The target is a phage capsid protein from Alphaproteobacteria.

Target sequence: MSRTDYQTAVDQIGILEALAAYDPHIAGTPPLGVDTLTSDIDILCCAPDAEAFVADVQRFYGAMSGFRIWQWVSKDRPVIATFRACGWDFEIFASPLPVAEQFGWRHFEMERRLLGLGGDGFKRAILALRRQGLKTEPAFWSALGQEGDAYLGLLTLEQASDTELRAMLEAAGFGAS

Starting minibinder sequence: SVADLAEKVFKELEVSKDQVIVRYGDLYEVWINKADISSEYTKEEIEEVFKKHGLDAEAVEDGDYWVVYFRIIKRR

Here is the predicted structure of the unmutated complex.
Amino acid sequence: MSRTDYQTAVDQIGILEALAAYDPHIAGTPPLGVDTLTSDIDILCCAPDAEAFVADVQRFYGAMSGFRIWQWVSKDRPVIATFRACGWDFEIFASPLPVAEQFGWRHFEMERRLLGLGGDGFKRAILALRRQGLKTEPAFWSALGQEGDAYLGLLTLEQASDTELRAMLEAAGFGAS
Amino acid sequence: SVADLAEKVFKELEVSKDQVIVRYGDLYEVWINKADISSEYTKEEIEEVFKKHGLDAEAVEDGDYWVVYFRIIKRR
């Protein structure tokens, strides 16, 4: 069965309004246009009070198909909730950190920036790597012709200028000039 | 919080890796890889450490894991 586009799904379940107290952000591959048929809709939240967050998410979405919620015990103790709606798997990730500081958002922003600079050719390369089974960050890192830890590597690019990033993309075979 | 209580349990059992607790209403569940905890702990000893920290627990072996189901012990 075909699924709705991700924006329609988000709107239909009202998740951004329901979680407004937690600074919700849509991240992941659907907003980037490099999702596959198995991709989730990822919602990142800031929740310094994890118990209040758990109670709210359970109240709003606890009856959704496949609803599960769990929490890491140490360090930042992020909470993850998952469920299925509108043909999508949703994943809500909440930590006490501002969303701008969360790795998921930093990766998303770097990926969005690279897609903007690399154009359609780069996007097609990312999609091809994703179809081969690579996770998103490894796909981006590999398409840039880089080796090693993709997750740390992409964060190193946050301070690079657009000129430097264009040069990396050109060296990897993307973009003219 | 349940994460506070569980963290005390994992520190006492000297579990070597970070753990995730799953919530089913008032019931919680954790999967502890046997490689991450002393092989000398019995079911009863694990359950007693949970109880010591305010968690009523049942530990079950499942392959390479201890699966521990637990609840917060309620006060009157």

All structures and outcomes described here are computed, from predicted models assessed at the binding interface, and none is measured.

The first trial combines three swaps in the binder: D4I, F10Y and R23V. In its first helix, Asp4 forms a salt bridge with target Arg77, and Phe10 rests against target Val73. In its first strand, Arg23 pairs with target Glu51, touches Val54 and shares a backbone hydrogen bond with Ile69. With these swaps, the binder may well bind the target far less avidly, according to the prediction. No reliable placement emerges. Removing both salt bridges is a plausible cause, though no single swap can be blamed. The starting sequence remains the working design.

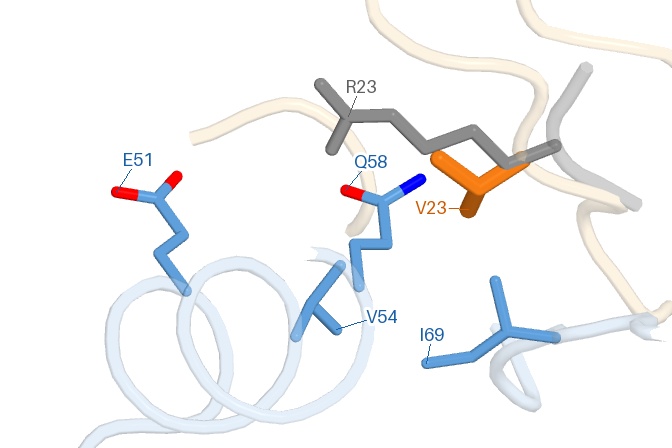
R23V is shown beside target Glu51, Val54, Gln58 and Ile69, with the old side chain in gray, the new one in orange and the target's residues in blue. Dashes in these pictures mark polar contacts in a single prediction; only those that persist from model to model count as bonds in the text.

The second trial makes Q19R and V20R. The binder's loop residue Gln19 bonds backbone to backbone with target Val73, while Val20, in the adjoining strand, lies against target Trp70 and Trp72. Predicted binding with this pair worsens, and it is dropped. Both arginines keep the old contacts, but binder Asp18 loses its hold on target Trp72 and Ser74. The long, positive side chains may disturb their acidic neighbor.

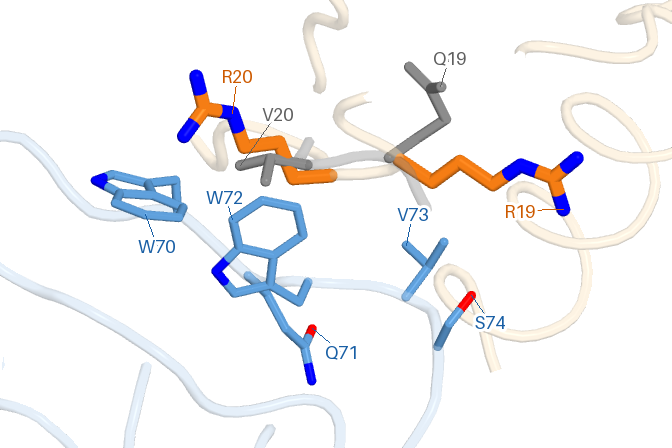
Q19R and V20R appear with the target stretch from Trp70 to Ser74.

Next come A3L and V20P. Binder Ala3, in the first helix, touches target Arg77, and binder Val20 meets the target's two tryptophans. The model indicates essentially unaltered binding, so the working design stays. Leu3 additionally reaches target Gln71, and binder Val22 meets target Arg68. However, Pro20 retains only target Trp72, and the backbone bond from binder Gln19 disappears. The gains and losses may cancel.

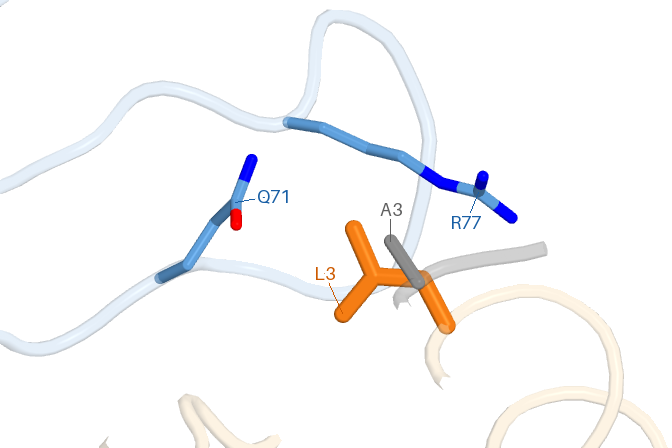
A3L is shown with target Gln71 and Arg77.

The fourth trial pairs V2P with Q19A. The binder's helical Val2 only grazes target Glu51, and its Gln19 has the backbone bond to target Val73. Carrying these swaps, the binder forms an interaction predicted to be far weaker than that of the working design. The contacts do not explain this: Ala19 keeps the bond, Pro2 settles against target Glu51, and further contacts appear with target Val73 and Ser74. Neither swap is kept.

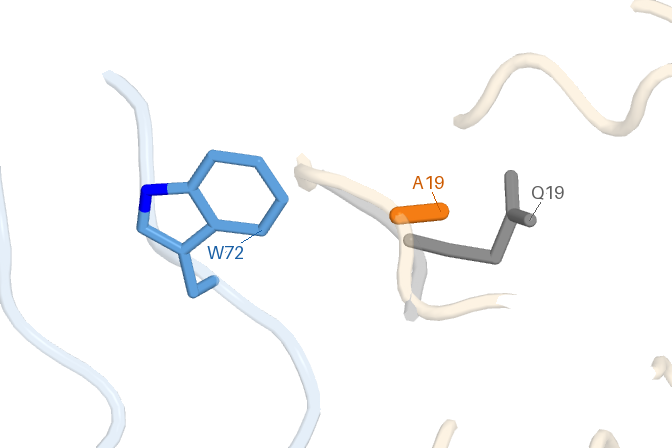
Q19A is shown beside target Trp72.

I21S and R23S both alter the binder's first strand. Ile21 shares a backbone bond with target Gln71 and leans on Val73, while binder Arg23 engages target Glu51, Val54 and Ile69. The swaps make predicted binding much weaker and are discarded. The model finds no dependable arrangement for the complex. Serine can still form backbone bonds, so the likelier loss is the side-chain support that holds the two strands together.

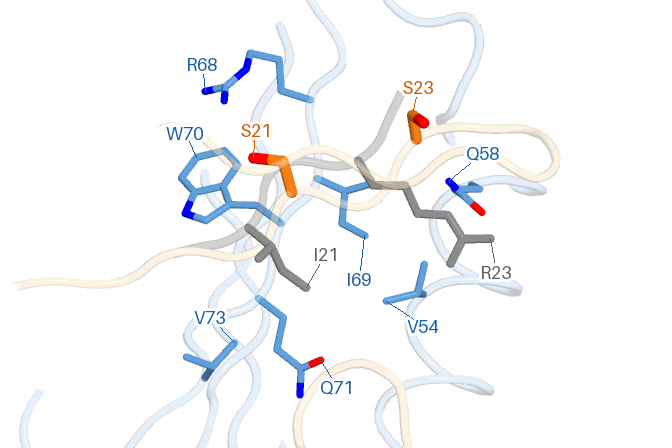
I21S and R23S appear with target Val54, Gln58, Arg68 through Gln71, and Val73.

The sixth trial makes A3I alone, replacing the alanine that touches target Arg77. Upon this swap, the complex is expected to form more readily, and A3I enters the working design. Ile3 spans target Val73 and Arg77, while binder Asp18, Val20 and Val22 gain contacts with target Ser74, Gln71 and Arg68, respectively. The larger nonpolar side chain probably fills space between helix and target, helping the neighboring strand to settle.

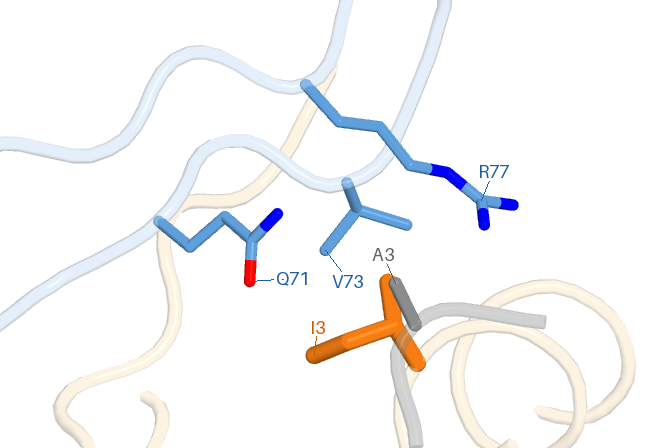
A3I is shown with target Gln71, Val73 and Arg77.

E7H and D18L follow. The binder's helical Glu7 touches target Val73 and forms a salt bridge with Arg77. Its loop residue Asp18 lies against target Trp72 and Ser74, hydrogen bonding to the serine. With these swaps, the modelled binder may well bind far less avidly, and both are set aside. Its position becomes uncertain, perhaps because neither replacement can reproduce a carboxylate's polar interactions.

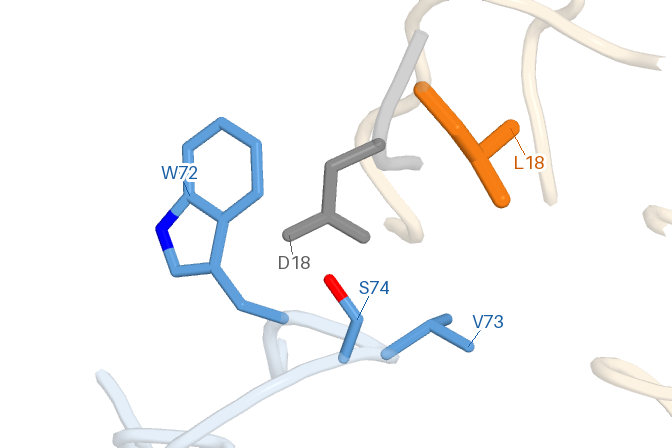
D18L, laid onto the earlier design's pose, appears with target Trp72, Val73 and Ser74.

The eighth trial joins Q19L to V20P. Binder Gln19 supplies the backbone bond to target Val73, and binder Val20 now touches target Trp70, Gln71 and Trp72. Computed binding with this pair worsens sharply, leaving the working design unchanged. There is no trustworthy complex to inspect. Since Pro20 is tolerated alongside A3L, the fault may lie with Leu19 or with the combination.

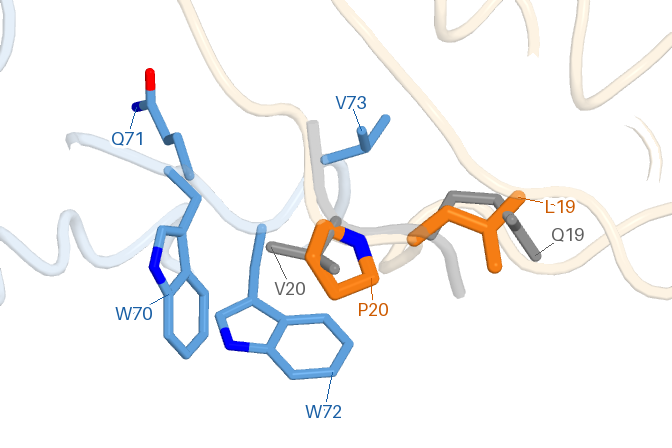
Q19L and V20P, overlaid on the earlier design's pose, appear with target Trp70 through Val73.

K11E reverses the charge of Lys11, a binder helix residue with no lasting target contact. The model points to impaired binding, and lysine stays. Glu11 makes no lasting contact either, yet binder Asp18 loses its packing against target Trp72 and Ser74 and its bond to that serine's backbone. The effect seems indirect, possibly through repulsion that shifts the binder's acidic loop.

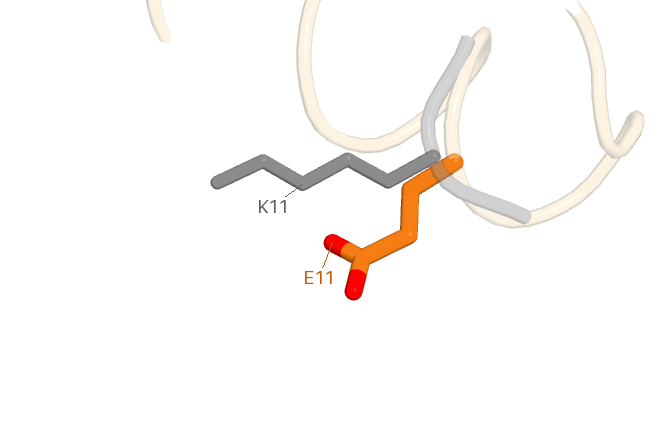
K11E is shown with no target residue near enough to be drawn.

The tenth trial combines K17P, V20P and R23F. The binder's loop residue Lys17 has no stable target partner, and its Val20 touches target Trp70 through Trp72. Binder Arg23 pairs with target Glu51, touches Val54 and Ile69, and hydrogen bonds to Ile69 and Gln71. Carrying all three swaps, the binder forms a stronger predicted interaction than the working design does, and takes its place.

Pro17 now rests on target Ser74 and gains a backbone bond to it, while Pro20 lies against both target tryptophans. Phe23 gives up the salt bridge but keeps the backbone bond to target Ile69 and fits against Val54, Trp70 and Gln71. Binder Ile3 also reaches target Gln71, although binder Asp18 and Val22 shed some contacts. The prolines may stiffen the approach to the strand while the aromatic ring covers nonpolar surface, but their contributions cannot be separated.

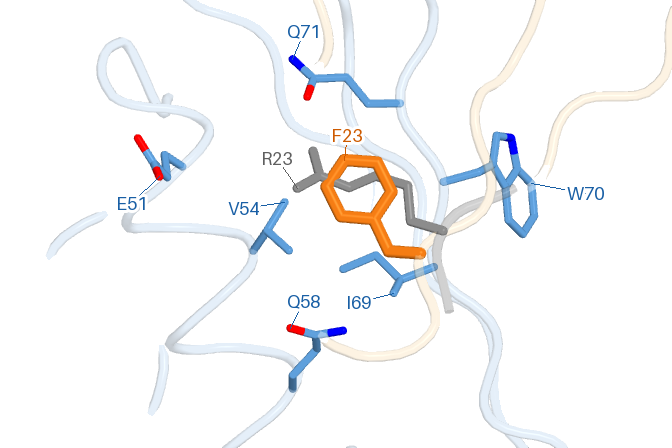
R23F appears with target Glu51, Val54, Gln58 and Ile69 through Gln71.

F10L and I21V shrink two binder side chains that touch target Val73; Ile21 also bonds to the backbone of target Gln71. Together the swaps make predicted binding stronger, and both are carried forward. Leu10 still meets target Val73, whereas Val21 keeps only the backbone bond. No new contact explains the gain, though smaller side chains might ease crowding.

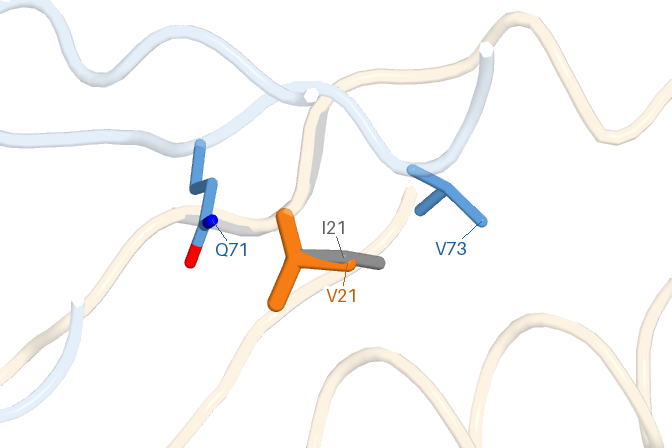
I21V is shown with target Gln71 and Val73.

The twelfth trial makes D18N and Q19I in the binder's loop. Asp18 touches target Trp72 and hydrogen bonds to Ser74, and binder Gln19 bonds to target Val73. Upon these swaps, the complex is predicted to form about as readily, and they are not adopted. Both hydrogen bonds survive. Asn18 leaves target Trp72, while the backbone of binder Pro17 gains a bond to target Ser74. This suggests that hydrogen bonding matters more than charge at binder position 18.

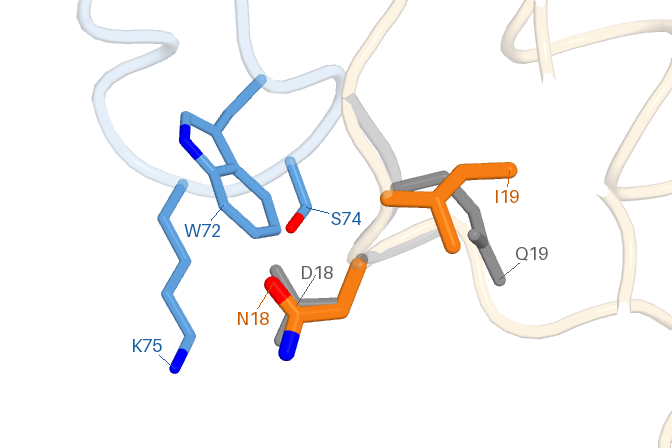
D18N and Q19I appear with target Trp72, Ser74 and Lys75.

V22N and F23A return to the binder's strand, where Val22 leans on target Trp70 and Phe23 covers target Val54, Trp70 and Gln71. With this pair, the model suggests, the binder may well bind far less avidly, so the working design stands. No convincing placement is found, probably because the swaps strip away much of the nonpolar cover around target Trp70.

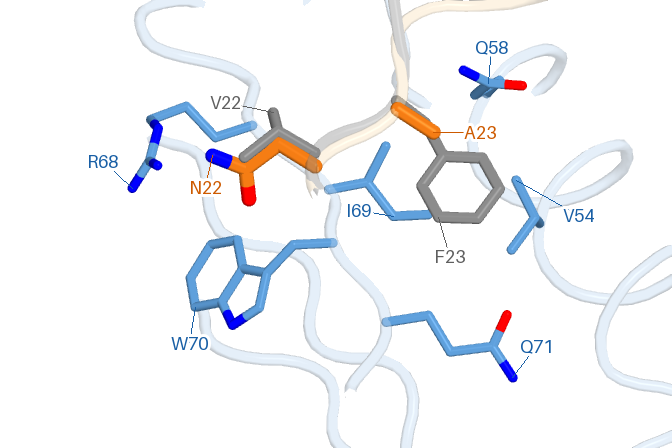
V22N and F23A, placed on the earlier design's pose, appear with target Val54, Gln58 and Arg68 through Gln71.

The fourteenth trial pairs I3N with F23T. Binder Ile3 touches target Gln71, Val73 and Arg77, and binder Phe23 occupies the patch beside target Val54. Predicted binding with these swaps worsens greatly, and neither is retained. The model cannot settle on a bound position. More polar side chains likely weaken the packing of both helix and strand, in unknown proportions.

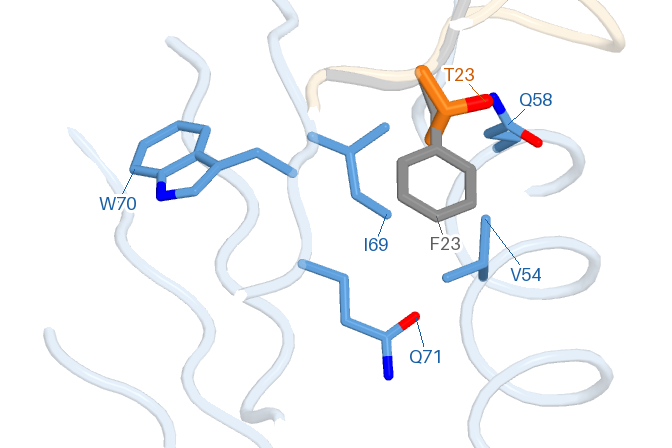
F23T, laid onto the earlier design's pose, appears with target Val54, Gln58 and Ile69 through Gln71.

D18P alone replaces the binder aspartate that touches target Trp72 and hydrogen bonds to Ser74. The model indicates severely impaired binding, and aspartate stays. Pro18 still meets target Trp72, but the hydrogen bond is gone and binder Pro17 no longer rests on target Ser74. Proline lacks a polar side chain, and its rigid ring may also bend the loop away.

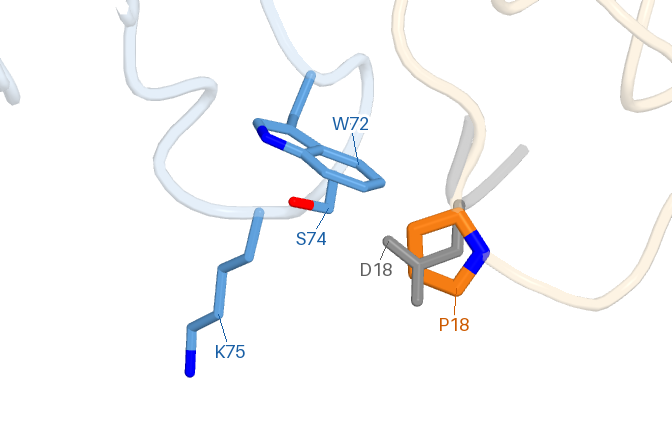
D18P is shown with target Trp72, Ser74 and Lys75.

The best design overall carries A3I, F10L, K17P, V20P, I21V and R23F. It is predicted to bind far better than the starting design, and its interface is modelled with confidence.

Final sequence: SVIDLAEKVLKELEVSPDQPVVFYGDLYEVWINKADISSEYTKEEIEEVFKKHGLDAEAVEDGDYWVVYFRIIKRR

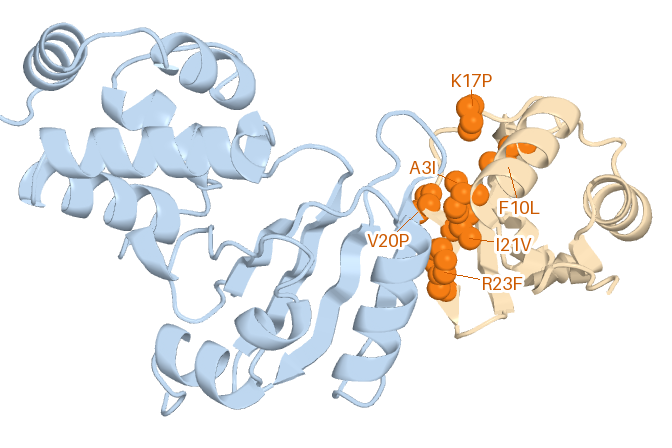
The whole final complex shows the target in pale blue and the binder in pale orange, with side chains that differ from the start as orange spheres.

The predictions favor a binder that runs alongside the target's strand and adjoining loop, with binder positions 19, 21 and 23 making backbone bonds to target Val73, Gln71 and Ile69. Nonpolar side chains support this pairing: binder Pro20, Val22 and Phe23 together cover target Trp70, Trp72 and Val54. On the binder's helix, isoleucine is favored at position 3, and leucine at 10 does well in combination with valine at strand position 21. Binder Asp4 and Glu7 complement target Arg77. In the binder's loop, the favored arrangement is Pro17 beside a small hydrogen-bonding residue at 18, both facing target Ser74.

The clearest things to avoid in the binder are proline at 18 and glutamate at 11, each tested alone. Combined swaps also argue, less directly, against small side chains at 23, polar replacements at 3, 21 and 22, arginines at 19 and 20, proline at 2, and removal of the acids that face target Arg77.